Client: The target is alpha-L-arabinofuranosidase B arabinose-binding domain-containing protein: MPGLADSSGVSFRSVNYPTRYLRHYDYQLRLDANDGTSAFAGDATFYRTAGLADASWASFRSYNNPTRYLRHSNYVLRIDPISTATDQQDATFQVGH

The starting nanobody, numbered sequentially along its chain, is: QVQLVESGGGSVQAGGSLRLSCAASGTTDLIAVYGWFRQAPGKEREGVAALNVSDGRTYYADSVKGRFTVSLDNAKNTVYLQMNSLKPEDTALYYCAAALFQALGWDRPSNYSYWGQGTQVTVSA

Backbone model:
């Protein structure tokens, strides 16, 4: 989906709950209903890049926190700065989502 | 906003079969990967099988290859684990898990954000 805050980015909207988007809140990801605000739109917008640990996969950088990427950490999907090789792996996802 | 409910556990003699089910509800269209994990008493939770939703690719632990099959019924949002040729060492609490993105390491529990409560499988010698 084109990003809510920037159409060159992406947003992740549920089809079966079509008001719900993946957005960051206190650096953790949530599936929240779009409230129509610019703050929400920014929280729900990411830039797809080549995967940090594998260029054939993908990584997702936050629109409004541009030093932070989507990653898994201890059962939680978050946005965080990426510095180590382990961080790079945690932020690298298979295409097809 | 994804809920997972397992069923189908029970007791069976060695050599028998069981089929586990995992019904997913909520924003299930955003799930990229389903995984099955198990935990025996006193042991770490281990990956058993996983299925990528977009391409249907499956992954299995070496200990279950050829005996277990993971499958998905997209119309029912239900993932299955068919367990054949069961052994006493398969005795464990089995968990269904899901993630919105498939990361490196299909068998790492920390890569999954949604978990069911588990269903017990007991295999008697």
């Amino acid at each position: 989906m084109p990003g809510l805050a920037d159409s060159s980015g992406v947003s992740f909207r549920s089809v079966n709950y079509p008001t719900r988007y993946l957005r960051h809140y206190d650096y953790q990801l949530r599936l929240d209903a779009n409230d129509g605000t610019s703050a929400f739109a920014g929280d729900a917008t990411f830039y797809r890049t080549a995967g940090l640990a594998d260029a054939s996969w993908a990584s997702f950088r936050s629109y409004n926190n541009p030093t932070r990427y989507l990653r898994h950490s201890n059962y939680v999907l978050r946005i965080d700065p990426i510095s180590t090789a382990t961080d790079q792996q945690d932020a690298t996802f298979q295409v097809g989502h | 906003q994804v809920q997972l409910v397992e069923s189908g556990g029970g007791s069976v003699q060695a050599g028998g079969s069981l089929r586990l089910s995992c019904a997913a509800s909520g924003t299930t269209d955003l799930i990229a990967v389903y995984g099955w994990f198990r935990q025996a008493p006193g042991k770490e939770r281990e990956g058993v099988a996983a299925l990528n939703v977009s391409d249907g690719r499956t992954y299995y632990a070496d200990s279950v290859k050829g005996r277990f099959t993971v499958s998905l019924d997209n119309a029912k949002n239900t993932v299955y684990l068919q367990m054949n040729s069961l052994k006493p060492e398969d005795t464990a609490l089995y968990y269904c898990a899901a993630a919105l993105f498939q990361a490196l390491g299909w068998d790492r529990p920390s890569n999954y954000s949604y978990w069911g409560q588990g269903t017990q499988v007991t295999v008697s010698a």

Consultant: None of these binders has been made or assayed, so every structure and outcome is a prediction.

Client: What does S110R/N111R do in the binder's CDR3?

Consultant: Computed binding goes up, and this variant becomes the current lead. Arg110 keeps serine's backbone hydrogen bond to target Tyr75, packs against that residue and hydrogen-bonds to Asn74. Arg111 retains asparagine's backbone bond to target His72, lies against His72 and Gln89, and forms a salt bridge with Asp90. Long, positive side chains seem to suit this polar patch, though the two share the credit.

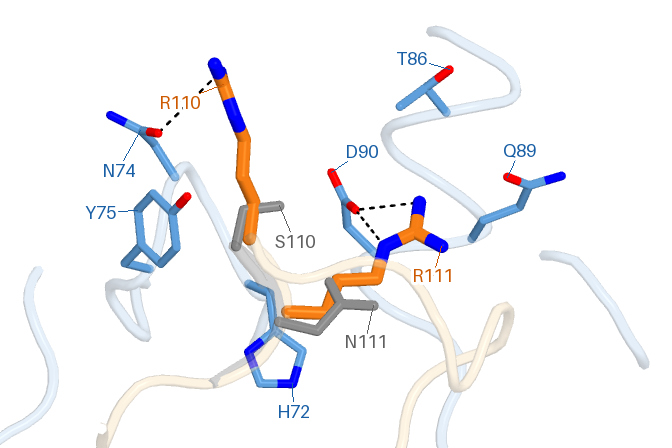
S110R/N111R near target His72, Asn74, Tyr75 and Asp90, with old side chains gray, new ones orange and target residues blue. Each close-up shows one of several predicted models, with close polar atoms joined by dashes; only those that persist from model to model count as bonds in the text.

Client: What about G26A/F101Y?

Consultant: Computed binding drops sharply, and the complex cannot be modelled reliably. In the current lead, CDR1's Gly26 bonds through its backbone to target Asn16, while CDR3's Phe101 fills a hydrophobic pocket of target Phe12, Leu22, Phe60, Leu70, Leu77 and Phe93. Tyrosine's hydroxyl may fit poorly there, but its effect is not isolated.

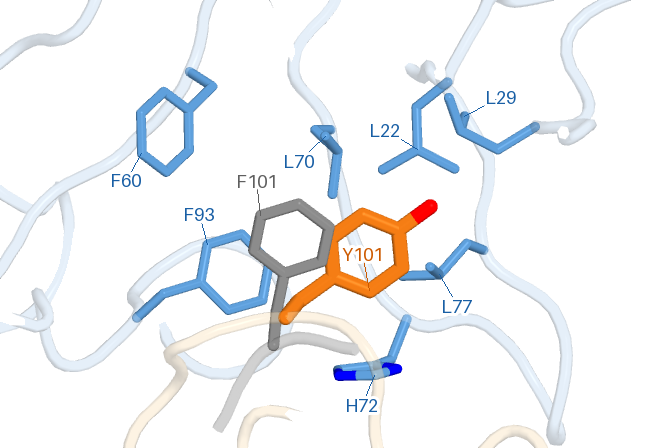
F101Y laid onto the earlier design's pose, among target Leu22, Phe60, Leu70, Leu77 and Phe93.

Client: And F101M/S113N?

Consultant: Computed binding goes down. Met101 stays in the pocket but loses target Leu22 and Leu70, whereas Asn113 in CDR3 preserves serine's hydrogen bond to the target's Tyr75 backbone. The likelier cause is that a flexible chain fills the pocket less well than a ring.

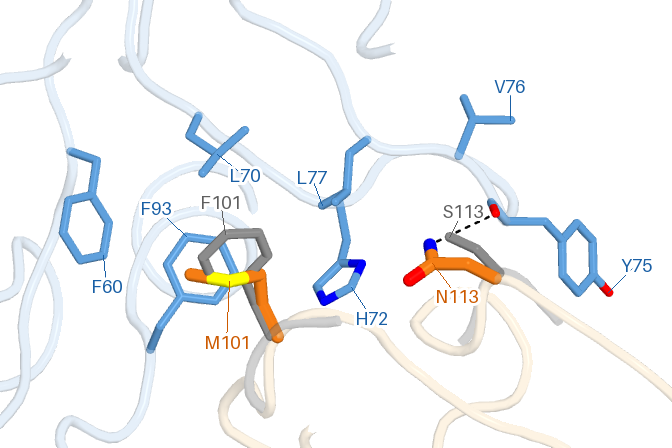
F101M/S113N beside target Phe60, Leu70, Tyr75, Leu77 and Phe93.

Client: How does Q102L/R111N fare?

Consultant: It lowers computed binding. Leu102 in CDR3 keeps glutamine's backbone bond to target Gln94 and adds packing there. Asn111, however, gives up target Gln89 and the Asp90 salt bridge. Binder Arg108 pairs with Asp90 instead, apparently without making up the loss.

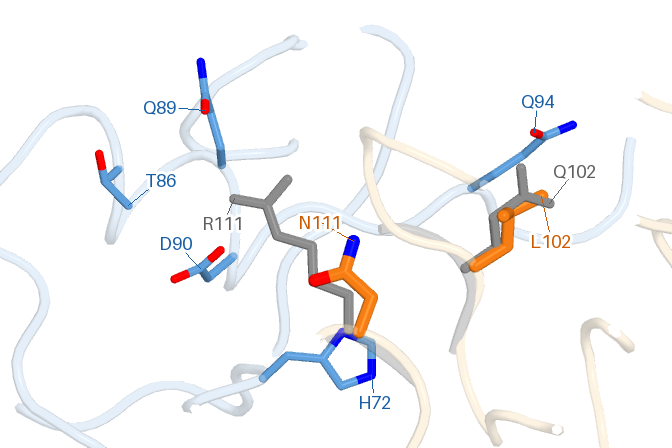
Q102L/R111N with target His72, Gln89, Asp90 and Gln94.

Client: What happens with A99G/P109I, both in CDR3?

Consultant: Computed binding falls steeply, with no dependable model of the complex. Ala99 only grazes target His72, and Pro109 only brushes Tyr75, so contacts do not explain this. Adding a flexible glycine and removing a rigid proline may disturb the loop's shape.

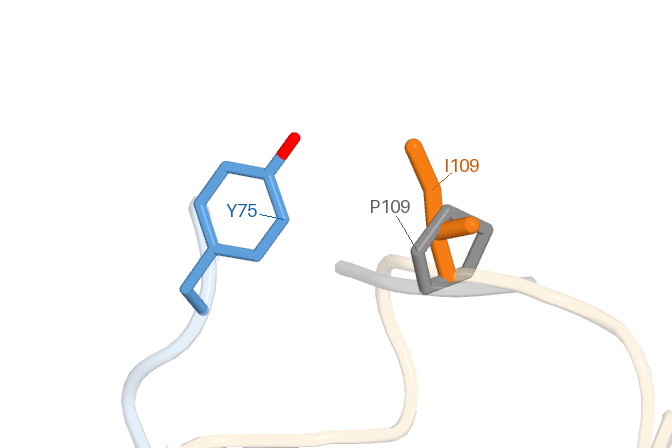
P109I next to target Tyr75.

Client: And D29T/S113M?

Consultant: Computed binding goes far down. Thr29 in CDR1 keeps aspartate's hydrogen bonds to target Ser14, Val15 and Asn16 but stops packing on Ser14. Met113 trades its bond to target Tyr75 for packing on Val76 and Leu77. Binder Phe101 and Leu104 also lose backbone bonds to target His72 and Thr92, so CDR3 may be seated less well.

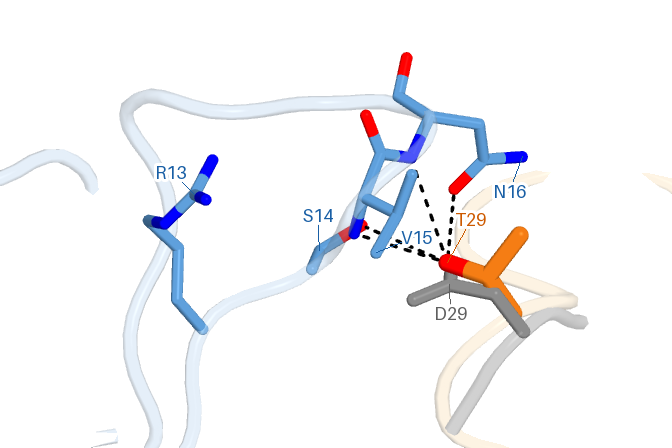
D29T beside target Arg13, Ser14, Val15 and Asn16.

Client: What does N52S/Q102F do?

Consultant: Computed binding rises, making this the current lead. Ser52 in CDR2 keeps asparagine's hydrogen bond to target Gln94, and neighboring binder Ser54 gains one too. Phe102 preserves the backbone bond to Gln94 and adds packing. Leucine also packed there in a weaker variant, but that one lacked Arg111. Small polar groups and a broad ring plausibly complement each other around this glutamine.

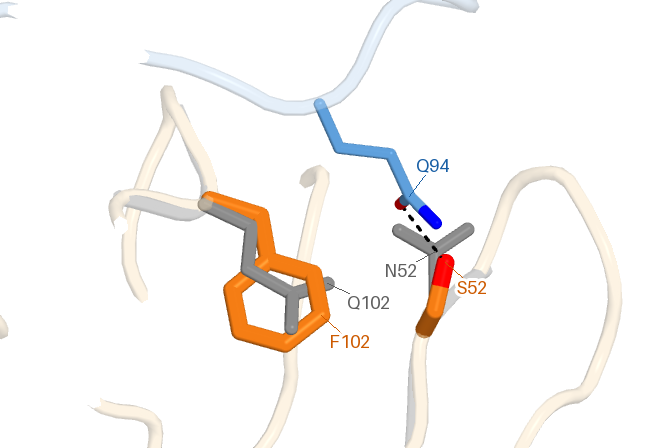
N52S/Q102F around target Gln94.

Client: How about T27Y/F101L?

Consultant: This pair takes computed binding down. Tyr27 in CDR1 keeps threonine's contacts with target Tyr17 and Leu31 and exchanges Ser14 for Arg20, while binder Gly26 loses its bond to Asn16. Leu101 no longer reaches target Phe12, Leu22 or Phe60. As with methionine, an underfilled pocket is the probable cost.

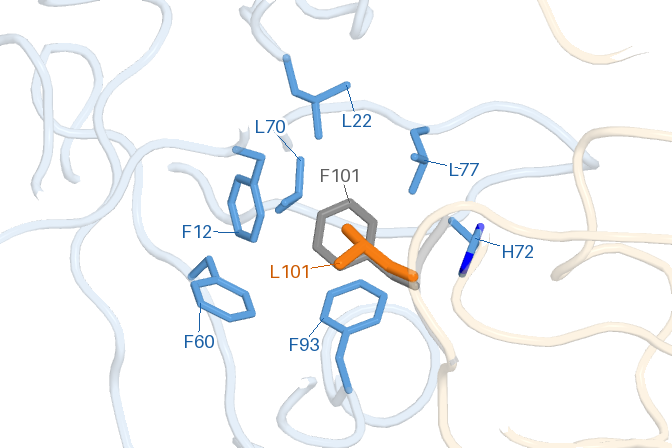
F101L among target Phe12, Leu22, Phe60, Leu70, Leu77 and Phe93.

Client: And D29L/P109L?

Consultant: There is a large fall in computed binding. Leucine's side chain cannot hydrogen-bond, and Leu29 loses aspartate's network with target Ser14, Val15 and Asn16, merely skimming Val15. Binder Thr28 also lets go of Asn16. Leu109 stays as marginal to target Tyr75 as proline, though a change in loop shape could contribute.

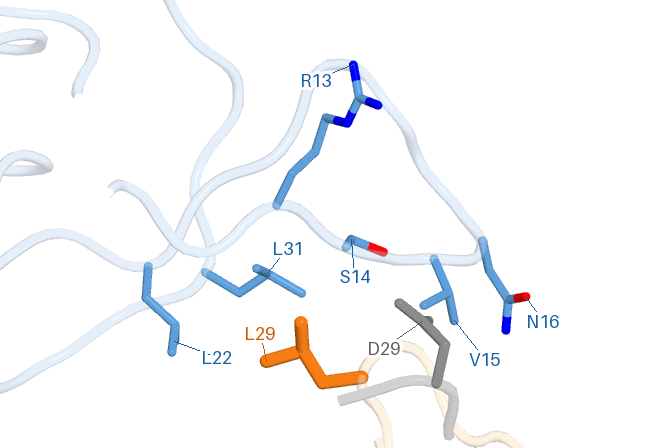
D29L near target Ser14, Val15 and Asn16.

Client: What comes of S52T/L100K?

Consultant: Computed binding declines. Thr52 loses serine's hydrogen bond to target Gln94, as does binder Ser54. Lys100 in CDR3 leaves target Leu77 for Leu22 and drops the backbone bond to His97. Either a branched side chain near Gln94 or a charge beside the leucines could be responsible.

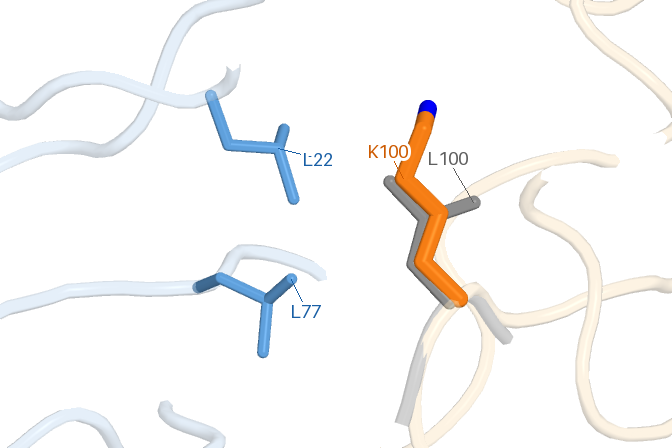
L100K with target Leu22 and Leu77.

Client: And L100F/R110E?

Consultant: Computed binding is about level, so the current lead stays. Phe100 loses the backbone bond to target His97 but packs on both Leu22 and Leu77. Glu110 loses target Asn74 while keeping its packing and backbone bond with Tyr75. The effects may cancel, or position 110 may need length more than positive charge.

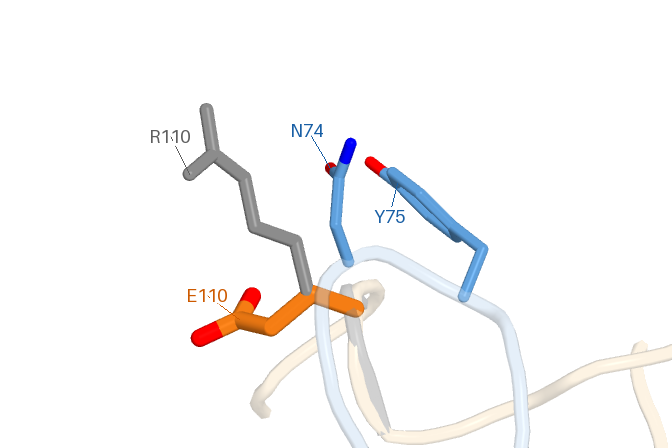
R110E beside target Asn74 and Tyr75.

Client: What about G26M/T27Y?

Consultant: Computed binding goes up, and the current lead now carries both substitutions. Met26 exchanges glycine's backbone bond to target Asn16 for packing on Tyr17. Tyr27 keeps target Ser14, Tyr17 and Leu31 and adds Arg20. Larger side chains seem to cover this surface better, which suggests that Leu101 was the burden in T27Y/F101L.

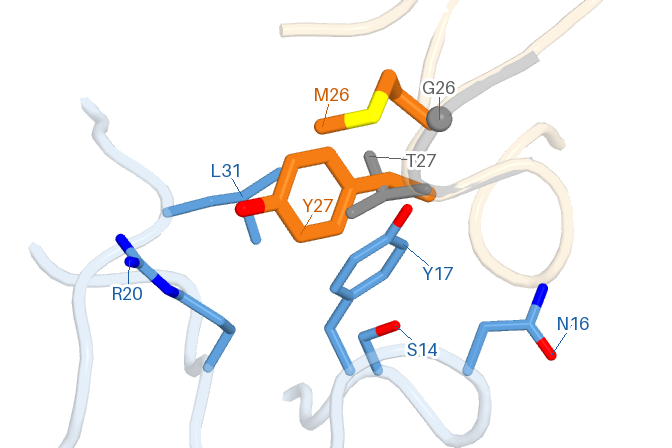
G26M/T27Y against target Ser14, Asn16, Tyr17, Arg20 and Leu31.

Client: How does Y27H/F101R turn out?

Consultant: Computed binding plunges, and no trustworthy binding arrangement emerges. Histidine offers a smaller ring to the target surface around Tyr17, and arginine would bring a charge into Phe101's hydrophobic pocket. Burying that charge is probably the greater penalty.

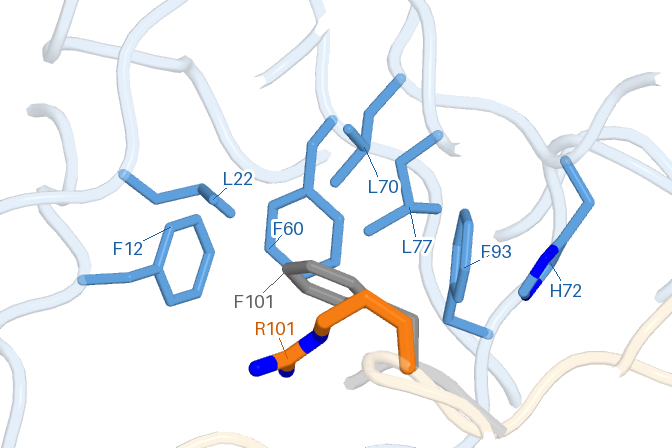
F101R among target Phe12, Leu22, Phe60, Leu70, Leu77 and Phe93.

Client: And the reversions Y27T/R110S?

Consultant: Down goes computed binding. Thr27 keeps only target Tyr17, while binder Met26 and Thr28 lose their contacts with Tyr17 and Asn16. Ser110 retains the backbone bond to target Tyr75 but loses packing there and the hydrogen bond to Asn74. Both shorter side chains cover less surface, so either may matter.

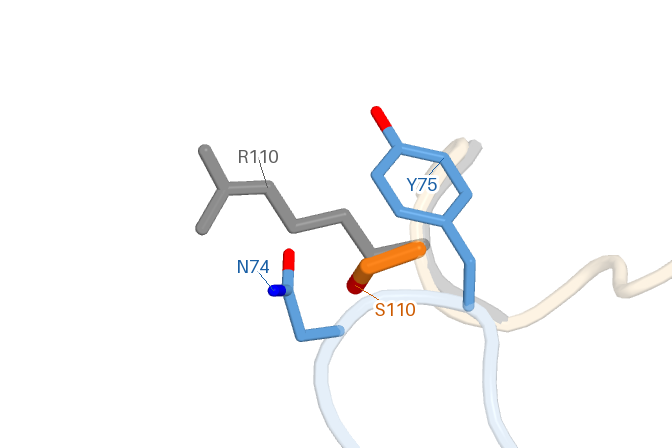
R110S with target Asn74 and Tyr75.

Client: What does A99H/L104S give?

Consultant: Computed binding goes down a long way. His99 packs against target His72 and hydrogen-bonds to it, but Ser104 gives up leucine's packing on target Ala53, Trp57, Gln89 and Thr92, along with the backbone bond to Thr92. Binder Leu100, Phe101 and Arg111 each lose contact too. Lost hydrophobic bulk at 104, crowding at 99, or both may unsettle CDR3.

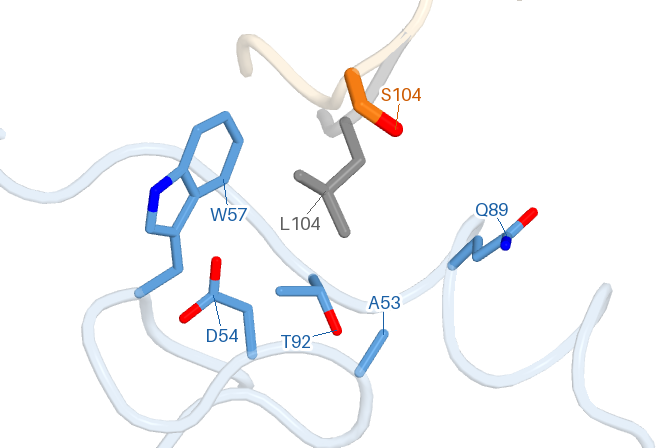
L104S near target Ala53, Trp57, Gln89 and Thr92.

Client: And I31H/A32S in CDR1?

Consultant: Computed binding decreases. Ile31 and Ala32 make only glancing contact with target His97, and their replacements make no lasting contact. That explains little; the nonpolar originals may help support the binder's loops.

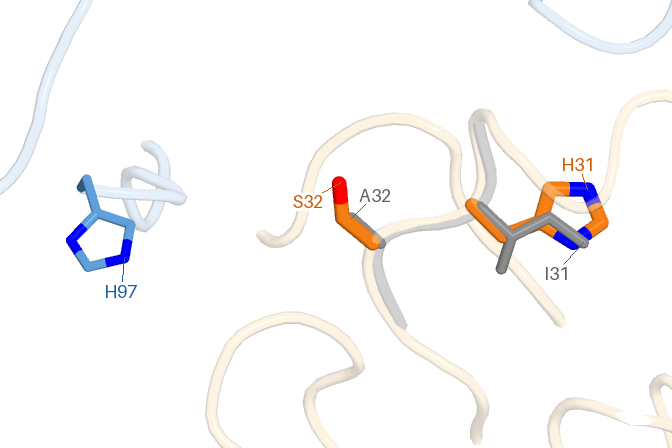
I31H/A32S near target His97.

Client: How about L30M/S113G?

Consultant: Computed binding is essentially unchanged, and the variant is not carried forward. Met30 in CDR1 keeps target Ser14 and Leu31 and extends to Phe12, Arg13 and Leu22. Gly113 loses serine's hydrogen bond to target Tyr75. The gain may offset the loss, or neither may count for much.

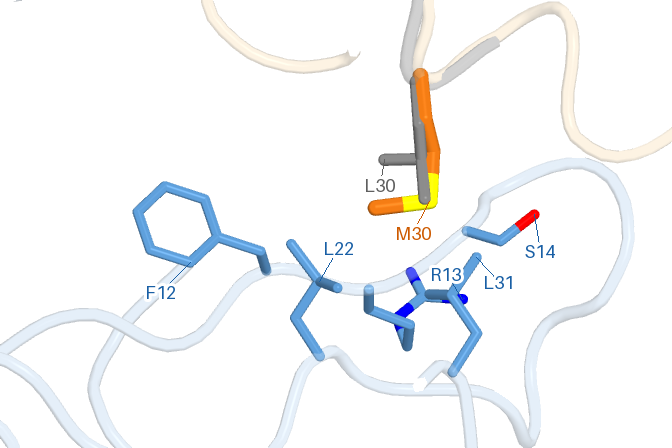
L30M with target Phe12, Arg13, Ser14, Leu22 and Leu31.

Client: What happens with Y27G/R111Y?

Consultant: Computed binding drops heavily. Gly27 has no side chain to cover target Ser14, Tyr17, Arg20 and Leu31, and binder Asp29 loosens from Asn16. Tyr111 keeps target His72 but loses Gln89 and replaces the Asp90 salt bridge with a hydrogen bond. Both losses plausibly contribute.

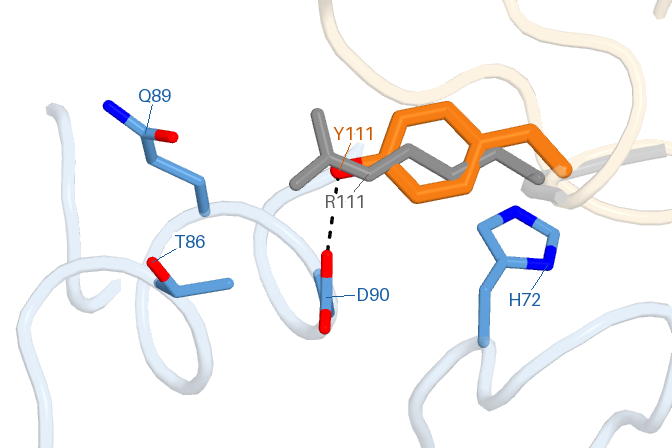
R111Y beside target His72, Gln89 and Asp90.

Client: Which design comes out best overall?

Consultant: The one carrying G26M/T27Y/N52S/Q102F/S110R/N111R. Its computed binding is far above that of the starting nanobody, and its interface is modelled with confidence.

Its sequence is: QVQLVESGGGSVQAGGSLRLSCAASMYTDLIAVYGWFRQAPGKEREGVAALSVSDGRTYYADSVKGRFTVSLDNAKNTVYLQMNSLKPEDTALYYCAAALFFALGWDRPRRYSYWGQGTQVTVSA

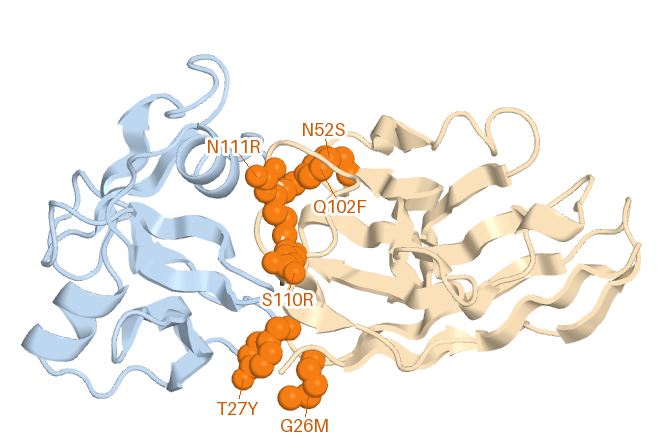
The final complex, with the target pale blue, the binder pale orange and side chains that differ from the start as orange spheres.

Client: What does this target want from a binder?

Consultant: Substitutions come in pairs here, so individual preferences are inferences. In CDR3, the predictions favor phenylalanine at 101 for the target's hydrophobic pocket, leucine at 104 against Trp57, and arginine at 111 opposite Asp90. Position 100 appears to suit a hydrophobic side chain near target Leu77, and 110 a long one against Tyr75.

In CDR1, they favor methionine at 26 and tyrosine at 27 over target Tyr17, with aspartate at 29 bonding to the target's Ser14 to Asn16 loop. Around target Gln94, they favor serine at 52 together with phenylalanine at 102.

They argue against smaller, polar or charged replacements for Phe101, shrinking Tyr27 or Leu104, and giving up Asp29 or Arg111. Binder Ile31, Ala32, Ala99 and Pro109 also seem best left alone: they hardly meet the target, yet every variant that changes them has lower computed binding.